Q: The target is the KfrA N-terminal DNA-binding domain-containing protein from Endozoicomonas.

Target sequence: MESDNLEKLQHRVTEAEAFEASILRNLEETQHRVGECSERLTRLNSQMALLESSHEADEELAKKMDALKTELDDAEAVYREQTAQESRLQKMELDAINHLKVARNELKIAQLKSGS

Starting minibinder: SLLRAVTELVLSFREAFEGAAANADEDSDPQAVIAFNQRILSGLDEQEELLKDEPGAEGTLRMIDELRGRVQAAVAYWRQ

The predicted pose of the binder on its target:
Amino acid sequence: MESDNLEKLQHRVTEAEAFEASILRNLEETQHRVGECSERLTRLNSQMALLESSHEADEELAKKMDALKTELDDAEAVYREQTAQESRLQKMELDAINHLKVARNELKIAQLKSGS
Amino acid sequence: SLLRAVTELVLSFREAFEGAAANADEDSDPQAVIAFNQRILSGLDEQEELLKDEPGAEGTLRMIDELRGRVQAAVAYWRQ
Repeated sequence: MESDNLEKLQHRVTEAEAFEASILRNLEETQHRVGECSERLTRLNSQMALLESSHEADEELAKKMDALKTELDDAEAVYREQTAQESRLQKMELDAINHLKVARNELKIAQLKSGS
Repeated sequence: SLLRAVTELVLSFREAFEGAAANADEDSDPQAVIAFNQRILSGLDEQEELLKDEPGAEGTLRMIDELRGRVQAAVAYWRQ
């Protein structure tokens, strides 16, 4: 009975550790993608600013600006998606950490009760 | 010691409660929030029972009572 309970509690800790590790891995991957998206936005905005400062009004410039505007819209959409995912994962990581702490403390108490 | 271990668990329940409360918003599932908090309440009752004859447990038992009240209020809020 006591060893069966300790096995159950240890399993719960192992599951919580695996879940927390999975969330952390996904969060780190998403944070990397957010960084990549931020760098792309910076590059595209700089390119747009340079084109806007040219003060030229010919068909080739207009084509370049239209193409860049499309790229910028896409980059902004991807950035919003990645930052939203980052926020969701951050909330999940906090909850996962707290649940792991509880599971570990529950195991500790059960171990003390069986060892006393 | 058992008293110290129970005190640490009660503190981890408080951290979990406060973290979940900080994360909760209009998109949170009320049933999940209630179930989570009810698990905390059950855990607090279990720890209180372990300490009923423990010398020096008065401070920890006060912590349990205070946290129970906060968690019960949260359950009542989310049931509305």

A: All structures and binding effects described here are computed predictions, not laboratory measurements.

Q: The first round changes the binder's Ala5 to Val, Glu8 to Gly and Asn23 to Glu, all in helix 1. What happens?

A: The design ranks far lower, with no reliable pose. Ala5 only grazes the target, but Glu8 forms a salt bridge with the target's Lys108, and Asn23 hydrogen-bonds to its Asp95 and Lys91 backbone. Glycine gives up the bridge and glutamate may repel Asp95, though neither effect is isolated.

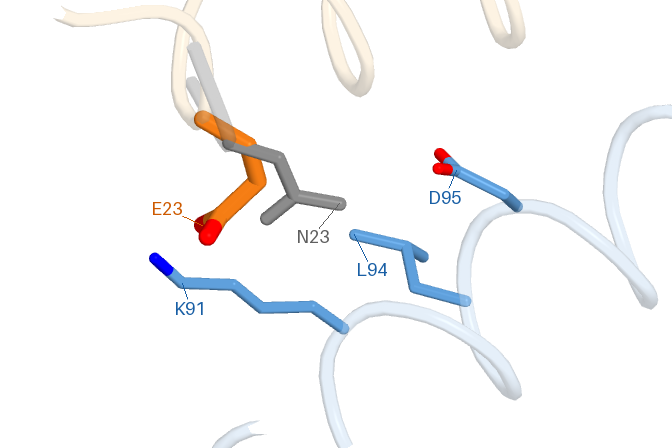
Asn23 to Glu near the target's Lys91, Leu94 and Asp95, with the old side chain gray, the new one orange and target residues blue. Each close-up shows one of several predicted models, with close polar atoms joined by dashes; some don't hold up in repeat predictions, and the text doesn't count them.

Q: What about Glu54 to Val, in a binder loop?

A: Computed binding goes up, and this becomes the incumbent. Neither side chain touches the target consistently, so the contacts do not explain the gain.

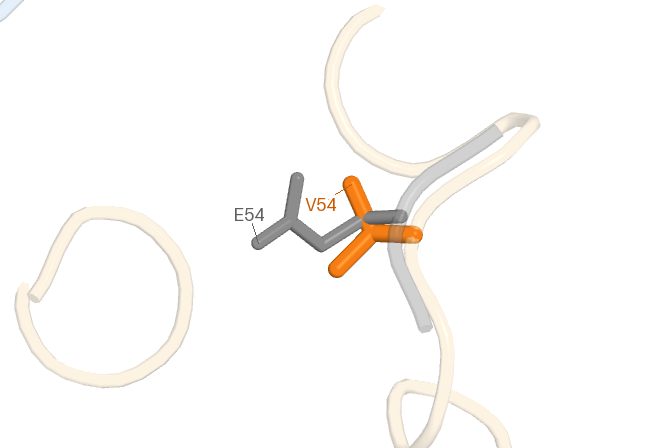
Glu54 to Val, with no target residue close enough to draw.

Q: And Glu46 to Asp, in helix 2?

A: The ranking is about level, so the incumbent stays. The acid is shorter, but neither version makes a lasting target contact.

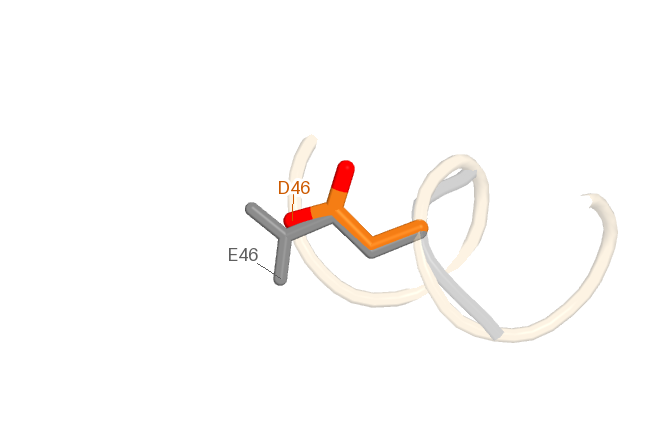
Glu46 to Asp, with no target residue nearby.

Q: How does helix 1 take Ser12 to Asp, Glu15 to Asp and Ala20 to Asp?

A: The modelled interaction is about as strong, and the substitutions are not kept. Position 12 loses its hydrogen bond to the target's Asn105, position 15 loses its salt bridge to Lys101, and Asp20 sits near the like-charged Asp95. The pose shifts, however, and new packing by the binder's Leu2 and Ala5 against the target's Leu112 may compensate.

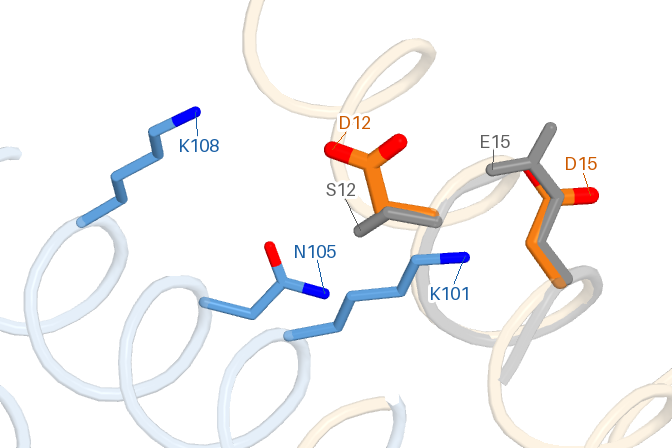
Ser12 to Asp and Glu15 to Asp beside the target's Lys101, Asn105 and Lys108.

Q: What follows from Glu8 to Ala, Asn23 to Leu and, in helix 2, Arg39 to Asn?

A: This is expected to be a far weaker binder, and it has no dependable pose. Alanine cannot pair with the target's Lys108, and leucine's side chain cannot hydrogen-bond. Arg39's salt bridge to the target's Glu106 also goes, as does its proximity to the like-charged Arg12. The losses cannot be weighed separately.

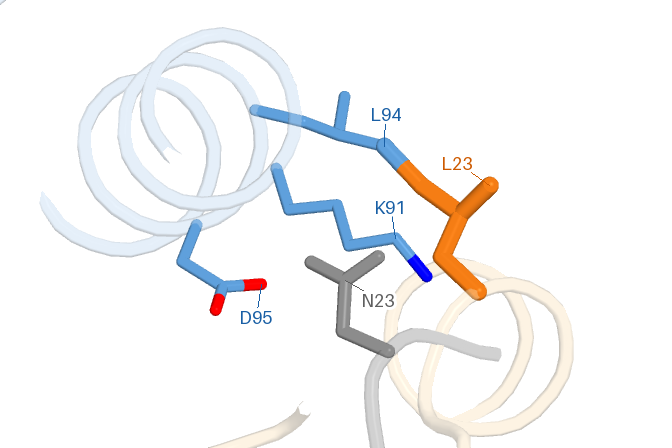
Asn23 to Leu by the target's Lys91, Leu94 and Asp95.

Q: Suppose the round combines Asn23 to Gly, Asp25 to Glu and Arg39 to Leu?

A: Computed binding drops sharply, leaving the placement uncertain. Asp25, in a loop, has no stable contact in the incumbent, whereas the other substitutions remove side chains that bond to the target's Asp95 and Glu106. Asn23 is a recurring suspect, but never changes alone.

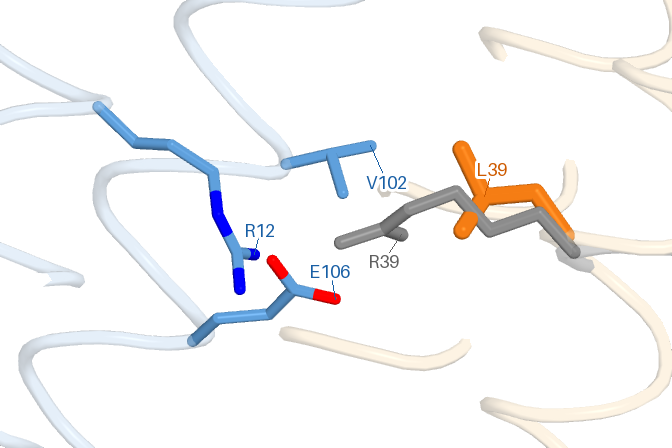
Arg39 to Leu with the target's Arg12, Val102 and Glu106.

Q: What of Phe13 to Glu, Glu15 to Trp and Ala20 to Gln, along helix 1?

A: The modelled interaction gets much weaker, and no clear pose emerges. Phe13 packs against the target's Val102, a nonpolar surface that probably suits a charge poorly. Tryptophan adds bulk and forfeits Glu15's bridge to the target's Lys101, while Ala20 has little contact to lose.

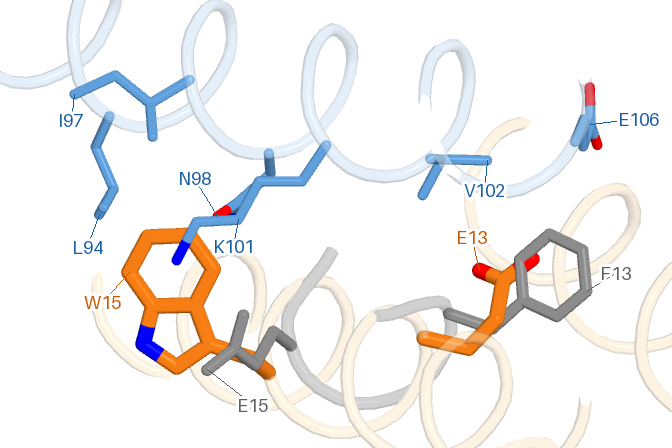
Glu15 to Trp and Phe13 to Glu near the target's Asn98, Lys101, Val102 and Glu106.

Q: In the same helix, how do Glu8 to Asp, Leu9 to Met and Ser12 to Tyr fare?

A: They rank far lower, without a trustworthy pose. Little Ser12 fits against the target's Lys101 and Val102 and hydrogen-bonds to Asn105, so tyrosine may be too large. The shorter acid might also miss the target's Lys108, and methionine could disturb Leu9's packing on its Asn105, Glu106 and Ile109.

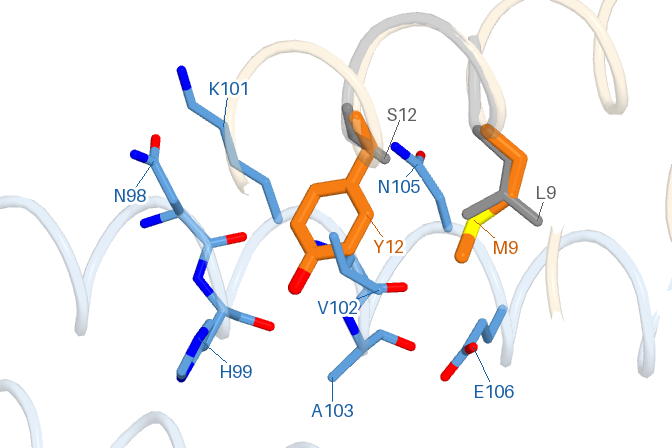
Ser12 to Tyr and Leu9 to Met facing the target's Lys101, Val102, Asn105 and Glu106.

Q: And Glu8 to Arg, Asp25 to Glu and, in helix 2, Gln47 to His?

A: A much weaker binder is expected, with its position unresolved. Arginine would put a positive charge by the target's Lys108, where glutamate forms a bridge. That is a plausible cause, since Asp25 lacks a steady contact and Gln47 only brushes the target's Ile109, but it is not isolated.

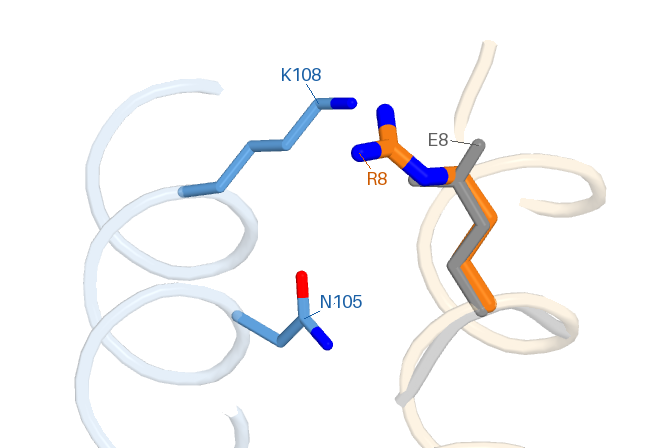
Glu8 to Arg near the target's Asn105 and Lys108.

Q: What comes of Glu46 to Asp, Gln47 to Val and, in helix 3, Glu66 to Asp?

A: Computed binding goes up greatly, making this the incumbent. The pose shifts: Asp46, at a previously idle position, packs on the target's Ile109 and forms a salt bridge with Lys113, while Val47 settles against Ile109. The binder's Leu9 trades the target's Glu106 and Ile109 for Lys108, and Leu2 gains Leu112. Position 66 stays out of contact.

Asp46 alone made little difference earlier, so it seems to need company. Nonpolar valine meeting nonpolar isoleucine is an appealing explanation, though no variant separates it out.

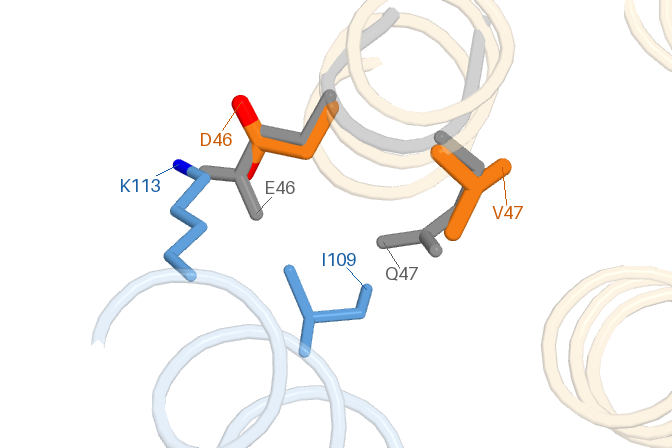
Glu46 to Asp and Gln47 to Val with the target's Ile109 and Lys113.

Q: What does Arg39 to Ala do by itself?

A: Computed binding hardly moves, and the incumbent stands. Arginine packs on the target's Val102 and bridges to Glu106, while alanine scarcely reaches either. That bridge appears dispensable in this design.

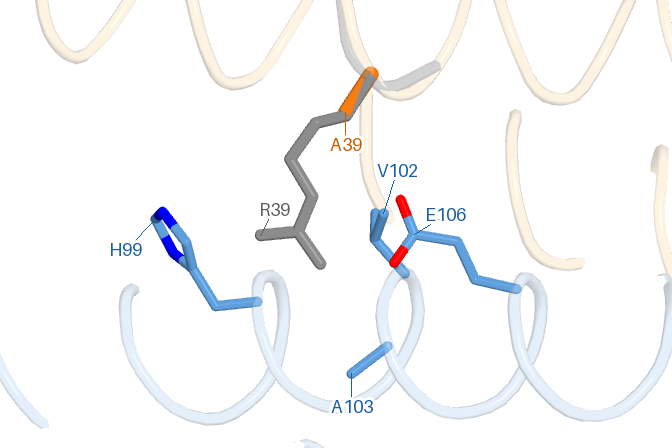
Arg39 to Ala near the target's His99, Val102, Ala103 and Glu106.

Q: How about Ala5 to Arg, Ala24 to Val in the loop, and Leu50 to Gly in helix 2?

A: The design ranks much lower and has no convincing pose. Both alanines make only glancing contacts, but Leu50 packs against the target's Leu112 and Lys113. Glycine removes that packing and may loosen the helix, though the two larger side chains could also interfere.

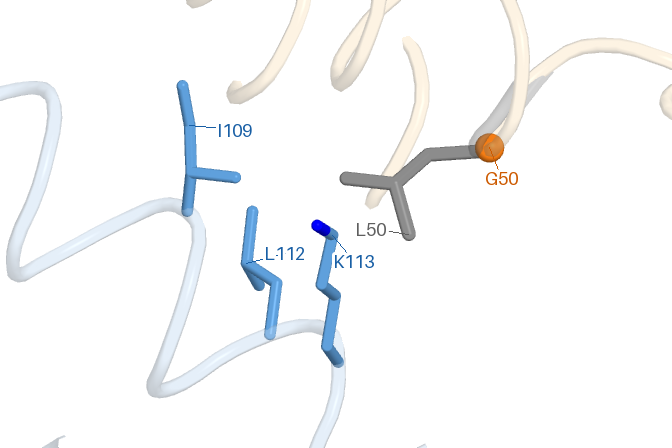
Leu50 to Gly opposite the target's Ile109, Leu112 and Lys113.

Q: And Val47 to Met?

A: The modelled interaction is essentially unchanged, so valine stays. Both pack against the target's Ile109, suggesting that nonpolar character matters more here than exact shape.

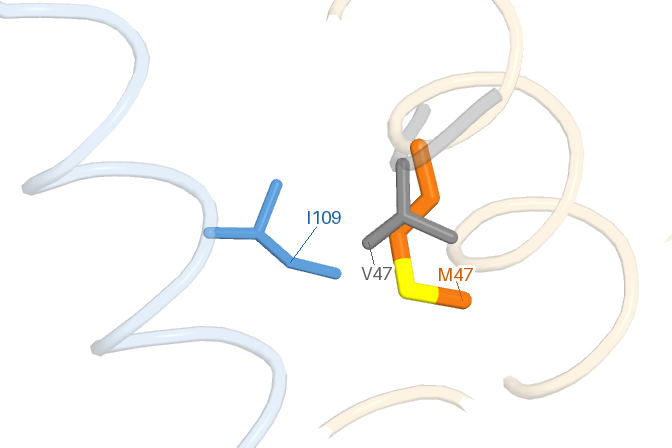
Val47 to Met next to the target's Ile109.

Q: What results from Phe13 to Leu, Phe36 to Tyr and Leu50 to Phe?

A: Computed binding goes down, and the variant is dropped. Leu13 keeps contact with the target's Asn105 but loses Val102 and Ile109. In helix 2, Tyr36 retains its packing on the target's Asn98, His99 and Val102 and adds a hydrogen bond to the Asn98 backbone, while Phe50 keeps leucine's partners. The binder's Leu2, Ala16 and Ile40 also lose contacts, so reduced packing may outweigh the added bonding.

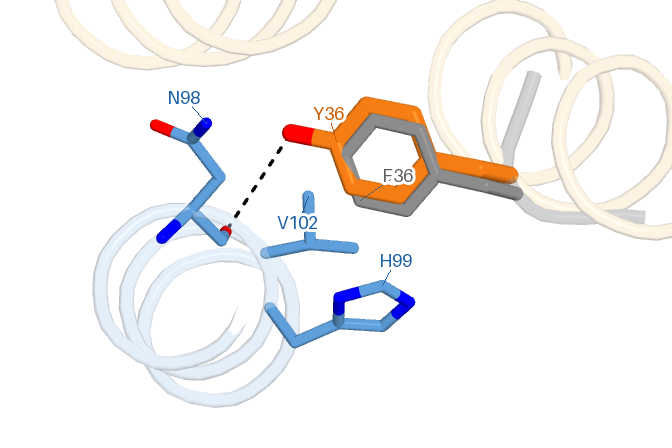
Phe36 to Tyr beside the target's Asn98, His99 and Val102.

Q: What about Arg39 to Gln?

A: It ranks about the same and is not adopted. Glutamine still packs on the target's Val102 and swaps the Glu106 salt bridge for a hydrogen bond. As with alanine, the charge seems optional.

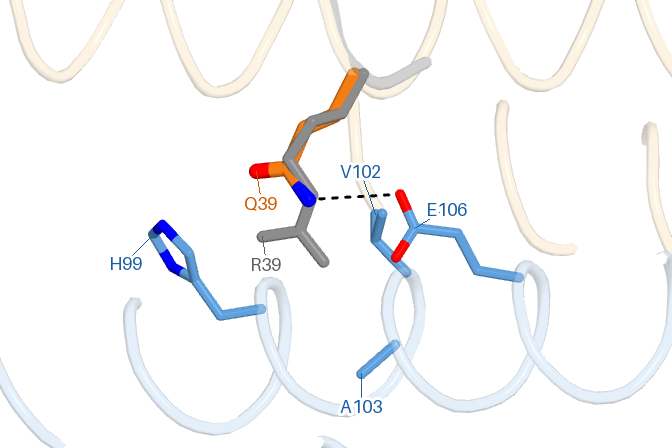
Arg39 to Gln among the target's His99, Val102, Ala103 and Glu106.

Q: And Gln31 to Glu and Asp46 to Glu in helix 2, with Leu61 to Lys in helix 3?

A: An equally strong binder is expected, so the incumbent remains. Positions 31 and 61 make no regular target contact either way. Glu46 keeps the bridge to the target's Lys113 and the packing on Ile109, so either acid seems to serve.

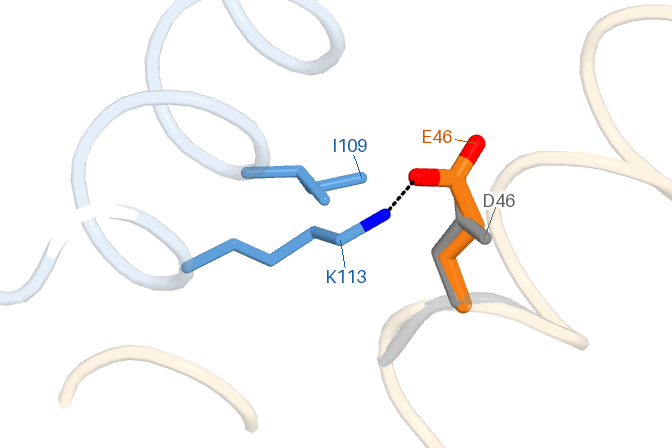
Asp46 to Glu with the target's Ile109 and Lys113.

Q: Which design is best overall?

A: The one carrying Glu54 to Val, Glu46 to Asp, Gln47 to Val and Glu66 to Asp. It ranks far higher than the start, and its interface is confidently predicted.

Final sequence: SLLRAVTELVLSFREAFEGAAANADEDSDPQAVIAFNQRILSGLDDVEELLKDVPGAEGTLRMIDDLRGRVQAAVAYWRQ

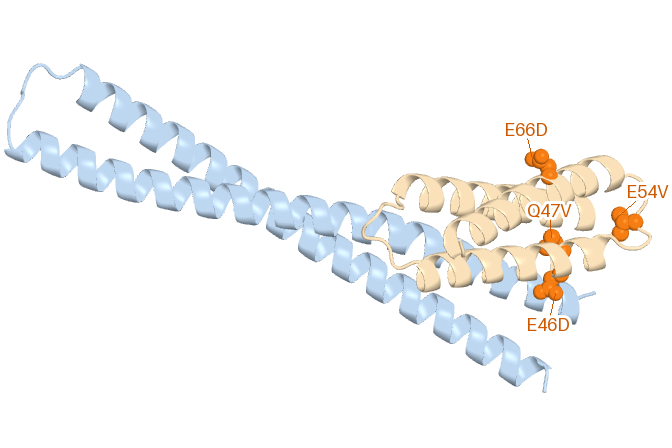
The final complex, target pale blue and binder pale orange, with side chains that differ from the start as orange spheres.

Q: What does this target want from a binder?

A: The predictions favor nonpolar packing along the target's helical face from Lys91 to Lys113. The binder's Phe13, Phe36 and Ile40 cover the target's Val102; Phe13 and Val or Met at 47 meet its Ile109; and Leu2 and Leu50 meet its Leu112.

Around that core, they favor acids at binder positions 15, 25 and 46, facing the target's Lys101, Lys91 and Lys113, along with a small Ser12 bonding to its Asn105 and Asn23 bonding to its Asp95 and Lys91. Position 39 is tolerant, and Val54 helps for reasons the contacts do not show.

They argue against replacing Asn23 or Glu8, although Glu8's bridge is absent from the final pose, and against bulk at 12, a charged or smaller residue at 13, and glycine at 50. All these warnings come from combined substitutions, so each remains an inference.